Fitting an antibody Fv to a DUF6894 domain-containing protein

How can a binder cover a surface where oily side chains lie among charges of both signs? This site on a DUF6894 domain-containing protein poses that problem across its strands and loops. Burying hydrocarbon is favorable, but polar groups stripped of water need new partners. All structures and binding changes here come from computation, not measurement.

Target: MPRYFFHVRDAQGLSVDMEGAILSTDEQAKREAVQAAKEMLAEKILRDEILDGAAFEVVRSDGILIAKIPLKSVIRLK

Starting Fv: VH: QVQLQESGPGLVKPSQTLSLTCSFSGFSLTTPGYAVGWIRQPSGKGLEWLAYINSDDEKKYNPSLKSRLTISKDTSKNQVSLKITSVTAADTAVYFCARNESFRFFYWGQGTLVTVSS VL: DIQMTQSTSSLSASVGDRVTITCRASQRIDEFLAWYQQKPGKAVKLLIYYADELKSGVPSRFSGSGSGTDYTLTISSLQQEDFATYFCQQAYGGPFTFGQGTKLEIK

Binder residues are marked VH or VL, and numbering is sequential along each chain. Each candidate is built on and compared with the current lead, initially the starting Fv.

What does VH Lys60→Arg do in CDR-H2?

Result: It is predicted to diminish binding sharply. The lysine forms a salt bridge with target Asp62 and lies against target Ile64, whereas the mutant cannot be placed reliably. Arginine keeps the charge, so side-chain shape probably matters too.

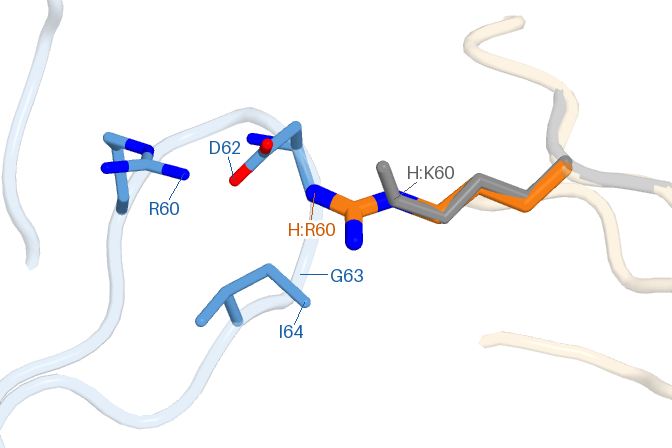
VH Lys60→Arg overlaid on the earlier pose, with the old side chain gray, the new one orange, and target Arg60, Asp62 and Ile64 blue. Here and below, any dashes link polar atoms that lie close in one sampled model; a bond that most other predictions lack is treated as absent in the text.

How does VH Lys60→Tyr fare together with VH Arg104→Asn in CDR-H3?

Result: The candidate comes out far behind in the prediction, with no dependable pose. The original residues form salt bridges with target Asp62 and Glu57, respectively. Losing those may outweigh any relief of repulsion between VH Arg104 and target Arg9.

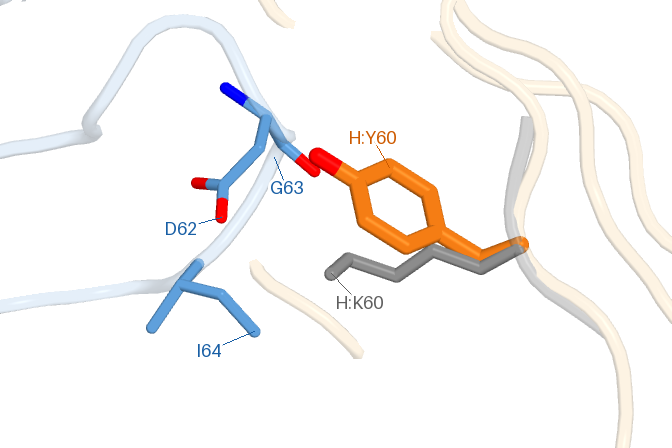
VH Lys60→Tyr overlaid on the earlier pose, with target Asp62, Gly63 and Ile64.

What follows from VL Tyr50→Trp in CDR-L2?

Result: It is predicted to be deleterious. The tyrosine rests against target Lys68. A larger ring may fit that lysine less well, though the tryptophan's placement is uncertain.

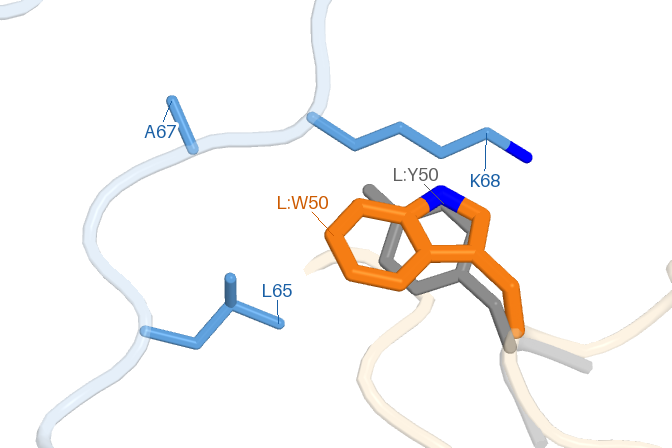
VL Tyr50→Trp with target Leu65, Ala67 and Lys68.

What is the effect of VH Phe106→Asp in CDR-H3?

Result: It is predicted to be strongly deleterious. The phenylalanine lies against target Arg9, and the mutant's contacts are unresolved. Although aspartate could attract arginine, an aromatic face seems the better partner at this position.

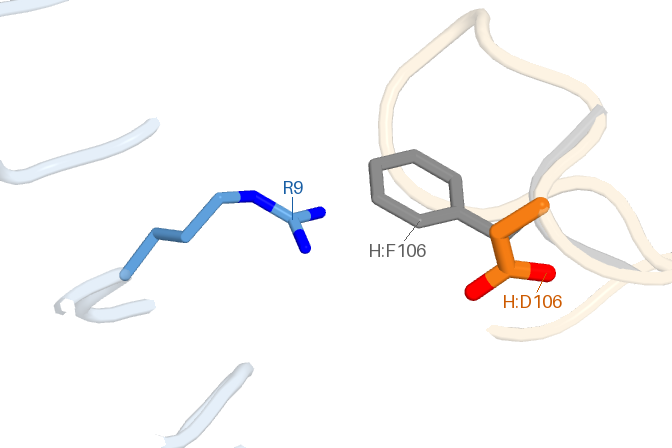
VH Phe106→Asp overlaid on the earlier pose, with target Arg9.

What if VH Glu58→Lys in CDR-H2 accompanies VH Phe106→Gln?

Result: The pair is predicted to diminish binding greatly. The glutamate touches target Asp62, so a positive charge there looks reasonable, but the ring against target Arg9 disappears at the same time. No trustworthy pose emerges, and the effects cannot be separated.

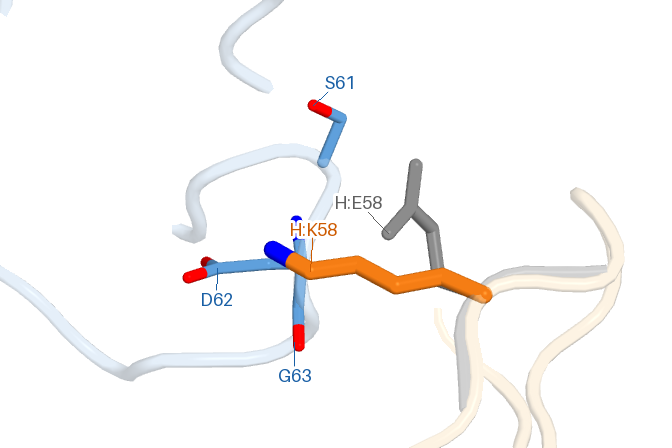
VH Glu58→Lys overlaid on the earlier pose, with target Ser61, Asp62 and Gly63.

How does VL Phe32→Tyr in CDR-L1 compare?

Result: It is predicted to boost binding, and this candidate becomes the current lead. The ring still rests on target Leu65, while the new hydroxyl allows hydrogen bonds to the backbone of target Leu65 and Ile66. The gain likely comes from satisfying backbone polar groups without giving up packing.

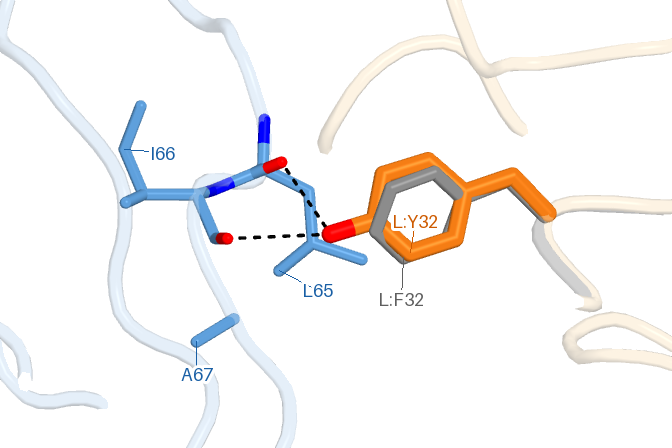
VL Phe32→Tyr with target Leu65, Ile66 and Ala67.

With VL Tyr32 in place, what does VH Lys60→Arg do?

Result: It again comes out far behind in the prediction. The lead's lysine still pairs with target Asp62, and the arginine variant has no reliable pose. The added VL hydrogen bonds apparently do not make this position more tolerant.

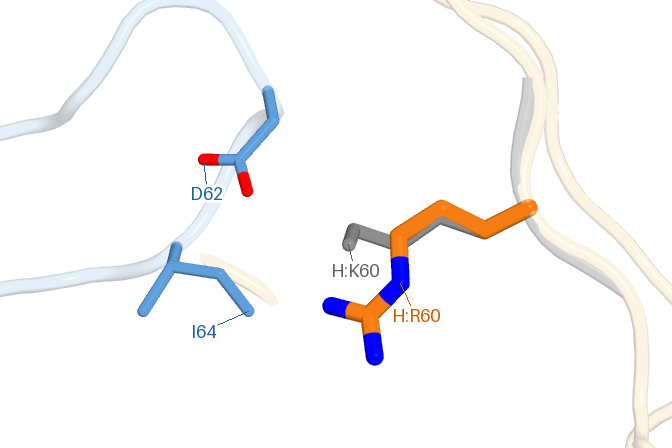
VH Lys60→Arg overlaid on the earlier pose, with target Asp62 and Ile64.

What comes of VH Pro32→Phe in CDR-H1 with VH Glu101→Phe in CDR-H3?

Result: Together they are predicted to be highly deleterious. The proline nestles against target Phe5, Val16 and Met18, and the glutamate forms a salt bridge with target Arg9. The new rings cannot be located with confidence, but crowding, the lost charge or both could be responsible.

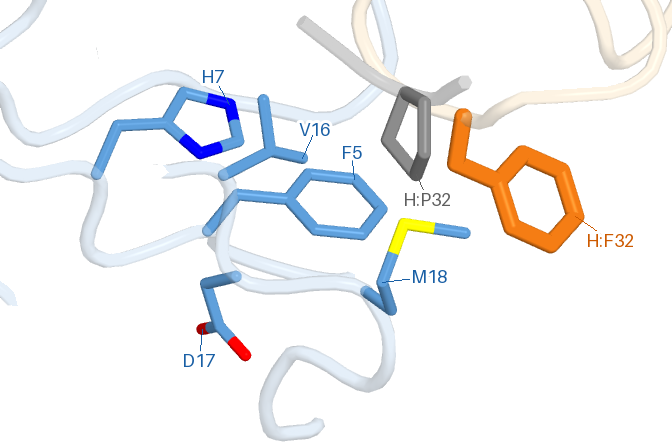
VH Pro32→Phe overlaid on the earlier pose, with target Phe5, Val16 and Met18.

How do VH Thr31→Tyr and VH Gly33→Ile fare in CDR-H1?

Result: They are predicted to diminish binding markedly, and the pose becomes uncertain. The threonine contacts target Val16, while the glycine only grazes target His7, Leu14 and Val16. Sparse contact need not mean spare room: added bulk may clash or reshape the loop.

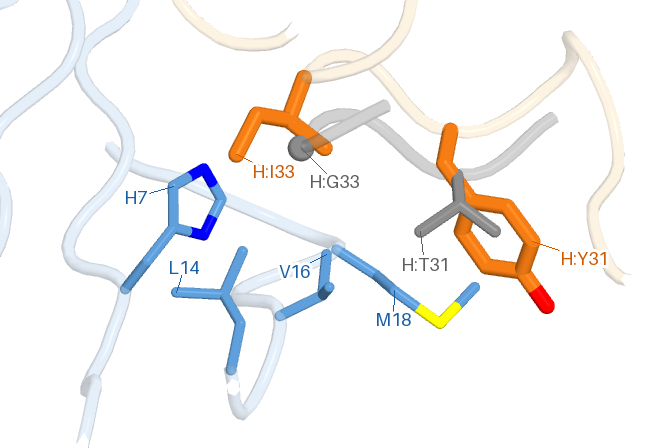
VH Thr31→Tyr and Gly33→Ile with target His7, Leu14, Val16 and Met18.

What happens with VH Asp56→Glu and VH Glu58→Ser in CDR-H2?

Result: The candidate comes out ahead in the prediction, and both mutations are carried forward. VH Asp56 scarcely reaches target Phe5 and Ser61, whereas the longer glutamate settles against that phenylalanine. VH position 58 only brushes target Ser61 and Asp62, both before and after this change.

Elsewhere, VH Tyr52 gains a hydrogen bond to the backbone of target Asp62, and VH Tyr34 regains contact with target Val16. Longer reach and less negative charge near target Asp62 may both help, but neither mutation is tested alone.

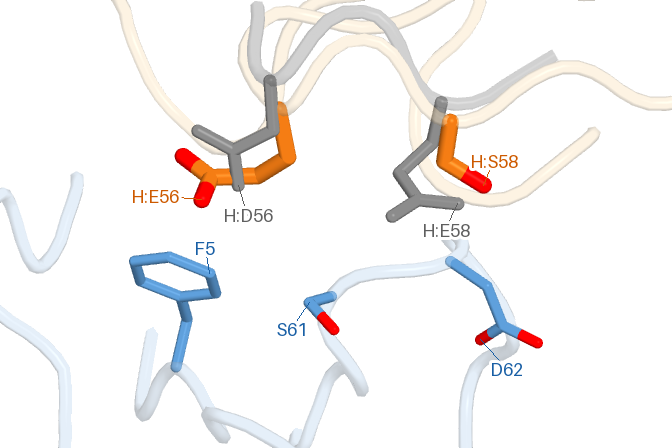
VH Asp56→Glu and Glu58→Ser with target Phe5, Ser61 and Asp62.

What about VH Gly33→Leu combined with VL Tyr50→Gln?

Result: The combination is predicted to be severely deleterious. In the current lead the glycine skims target His7, and the tyrosine lies against target Leu65 and Lys68. With the new contacts unknown, crowding in CDR-H1 and lost aromatic packing are both plausible causes.

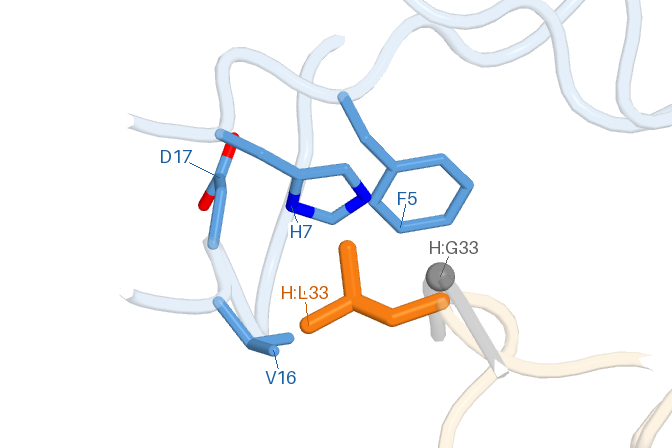
VH Gly33→Leu overlaid on the earlier pose, with target Phe5, His7 and Val16.

How does VH Phe106→Tyr compare?

Result: It comes out far behind in the prediction and cannot be positioned reliably. Tyrosine retains the ring that meets target Arg9, so the known contacts do not explain the loss. Perhaps the hydroxyl lacks room or a partner.

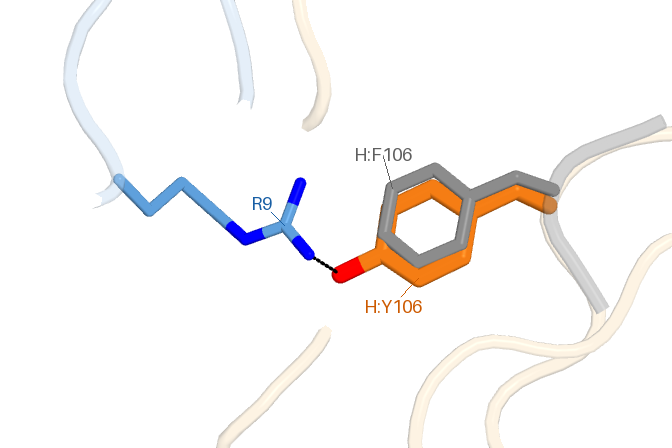
VH Phe106→Tyr with target Arg9.

What does VH Lys60→Arg do alongside VH Glu56 and Ser58?

Result: Once more it is predicted to diminish binding sharply. Here the modelled arginine stays against target Ile64 but loses the lysine's packing and salt bridge with target Asp62. VH Tyr52 also loses its packing against that aspartate, suggesting that arginine unsettles the local fit.

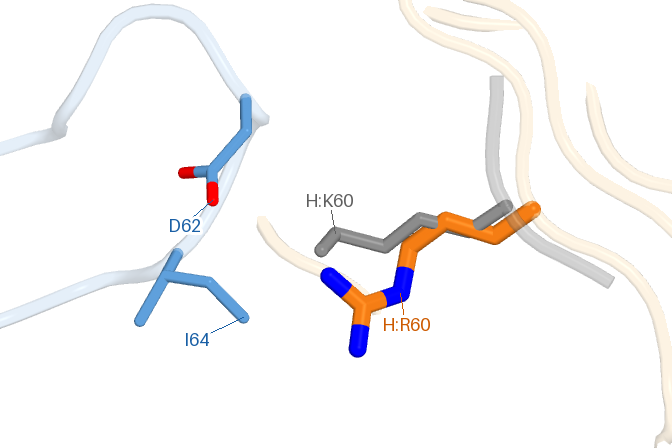
VH Lys60→Arg with target Asp62 and Ile64.

What is the effect of VH Tyr52→His in CDR-H2?

Result: It is predicted to be strongly deleterious. The tyrosine leans on target Asp62 and hydrogen-bonds to its backbone. Histidine is probably too short to do both, although its position is unresolved.

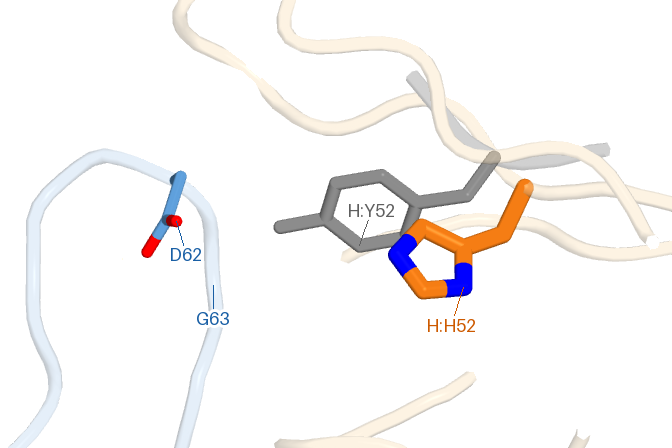
VH Tyr52→His with target Asp62 and Gly63.

How does VH Pro32→Phe fare alone?

Result: It comes out far behind in the prediction, without a credible pose, even though VH Glu101 is retained. Target Phe5, Val16 and Met18 are hydrophobic, yet seem to suit the compact proline, which may also hold the loop in shape.

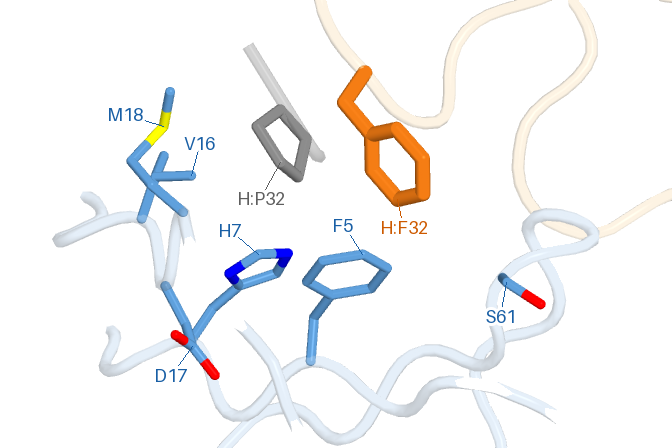
VH Pro32→Phe with target Phe5, Val16 and Met18.

What follows from VH Pro32→Tyr with the framework mutation VL Tyr49→Thr?

Result: The pair is predicted to diminish binding greatly, leaving the pose in doubt. Another large ring replaces the proline beside target Phe5, Val16 and Met18, while the VL ring against target Arg9 is removed. Either change could contribute.

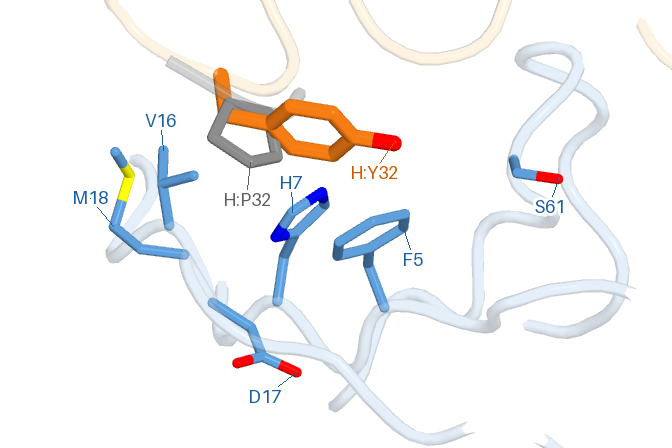
VH Pro32→Tyr with target Phe5, Val16 and Met18.

What does VL Glu53→Asp do in CDR-L2?

Result: It is predicted to be beneficial and joins the current lead. Aspartate keeps the salt bridge with target Lys68 but gives up the glutamate's packing against it. These contacts do not explain the gain, though a shorter side chain may lose less freedom on pairing.

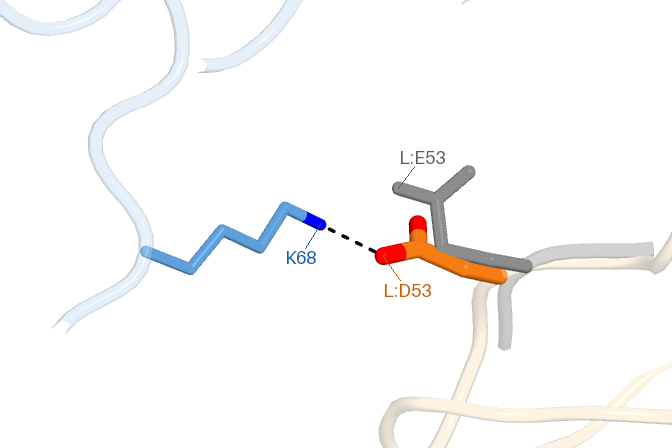
VL Glu53→Asp with target Lys68.

How does VH Asn54→His in CDR-H2 compare?

Result: It comes out far behind in the prediction. The asparagine hydrogen-bonds to the backbone of target Ser61. The mutant has no dependable pose, and its bulkier ring may be unable to reproduce that geometry.

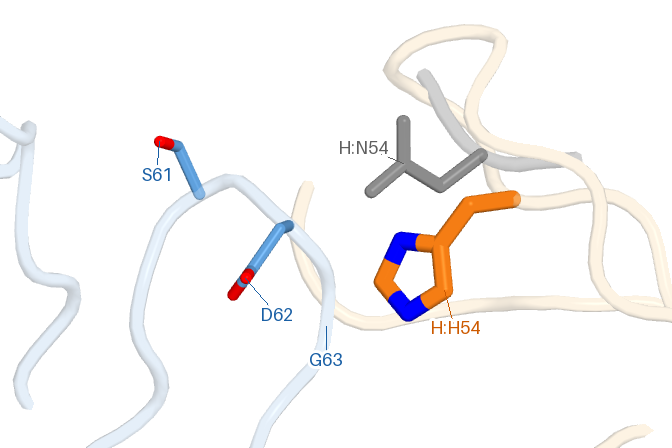
VH Asn54→His with target Ser61, Asp62 and Gly63.

The best design overall combines VH Asp56→Glu, VH Glu58→Ser, VL Phe32→Tyr and VL Glu53→Asp. It comes out far ahead of the start in the prediction, with a confidently modelled interface.

Its sequence: VH: QVQLQESGPGLVKPSQTLSLTCSFSGFSLTTPGYAVGWIRQPSGKGLEWLAYINSEDSKKYNPSLKSRLTISKDTSKNQVSLKITSVTAADTAVYFCARNESFRFFYWGQGTLVTVSS VL: DIQMTQSTSSLSASVGDRVTITCRASQRIDEYLAWYQQKPGKAVKLLIYYADDLKSGVPSRFSGSGSGTDYTLTISSLQQEDFATYFCQQAYGGPFTFGQGTKLEIK

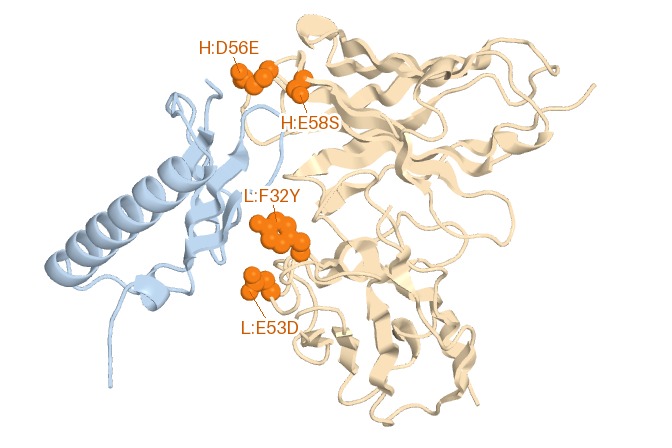
The final complex, with the target pale blue, the binder pale orange and the mutated side chains as orange spheres.

What does this target want from a binder? Along target Ser61 to Ile66, the predictions favor backbone hydrogen bonds from VH Asn54, VH Tyr52 and VL Tyr32, with the rings of VH Phe103 and VL Phe96 against target Ile64. They also favor specific charge partners: VH Lys60 for target Asp62 and the short VL Asp53 for target Lys68, beside VL Tyr50. VH Arg104 pairs with target Glu57, while target Arg9 meets the acidic VH Glu101 and the aromatic VH Phe106 and VL Tyr49.

Near target Phe5, Val16 and Met18, the predictions favor a compact CDR-H1 that keeps VH Thr31, Pro32 and Gly33, with VH Glu56 and Ser58 taken as a pair in CDR-H2. They argue against added bulk in CDR-H1, arginine at VH 60, histidine at VH 52 or 54, tryptophan at VL 50, and aspartate or even tyrosine at VH 106.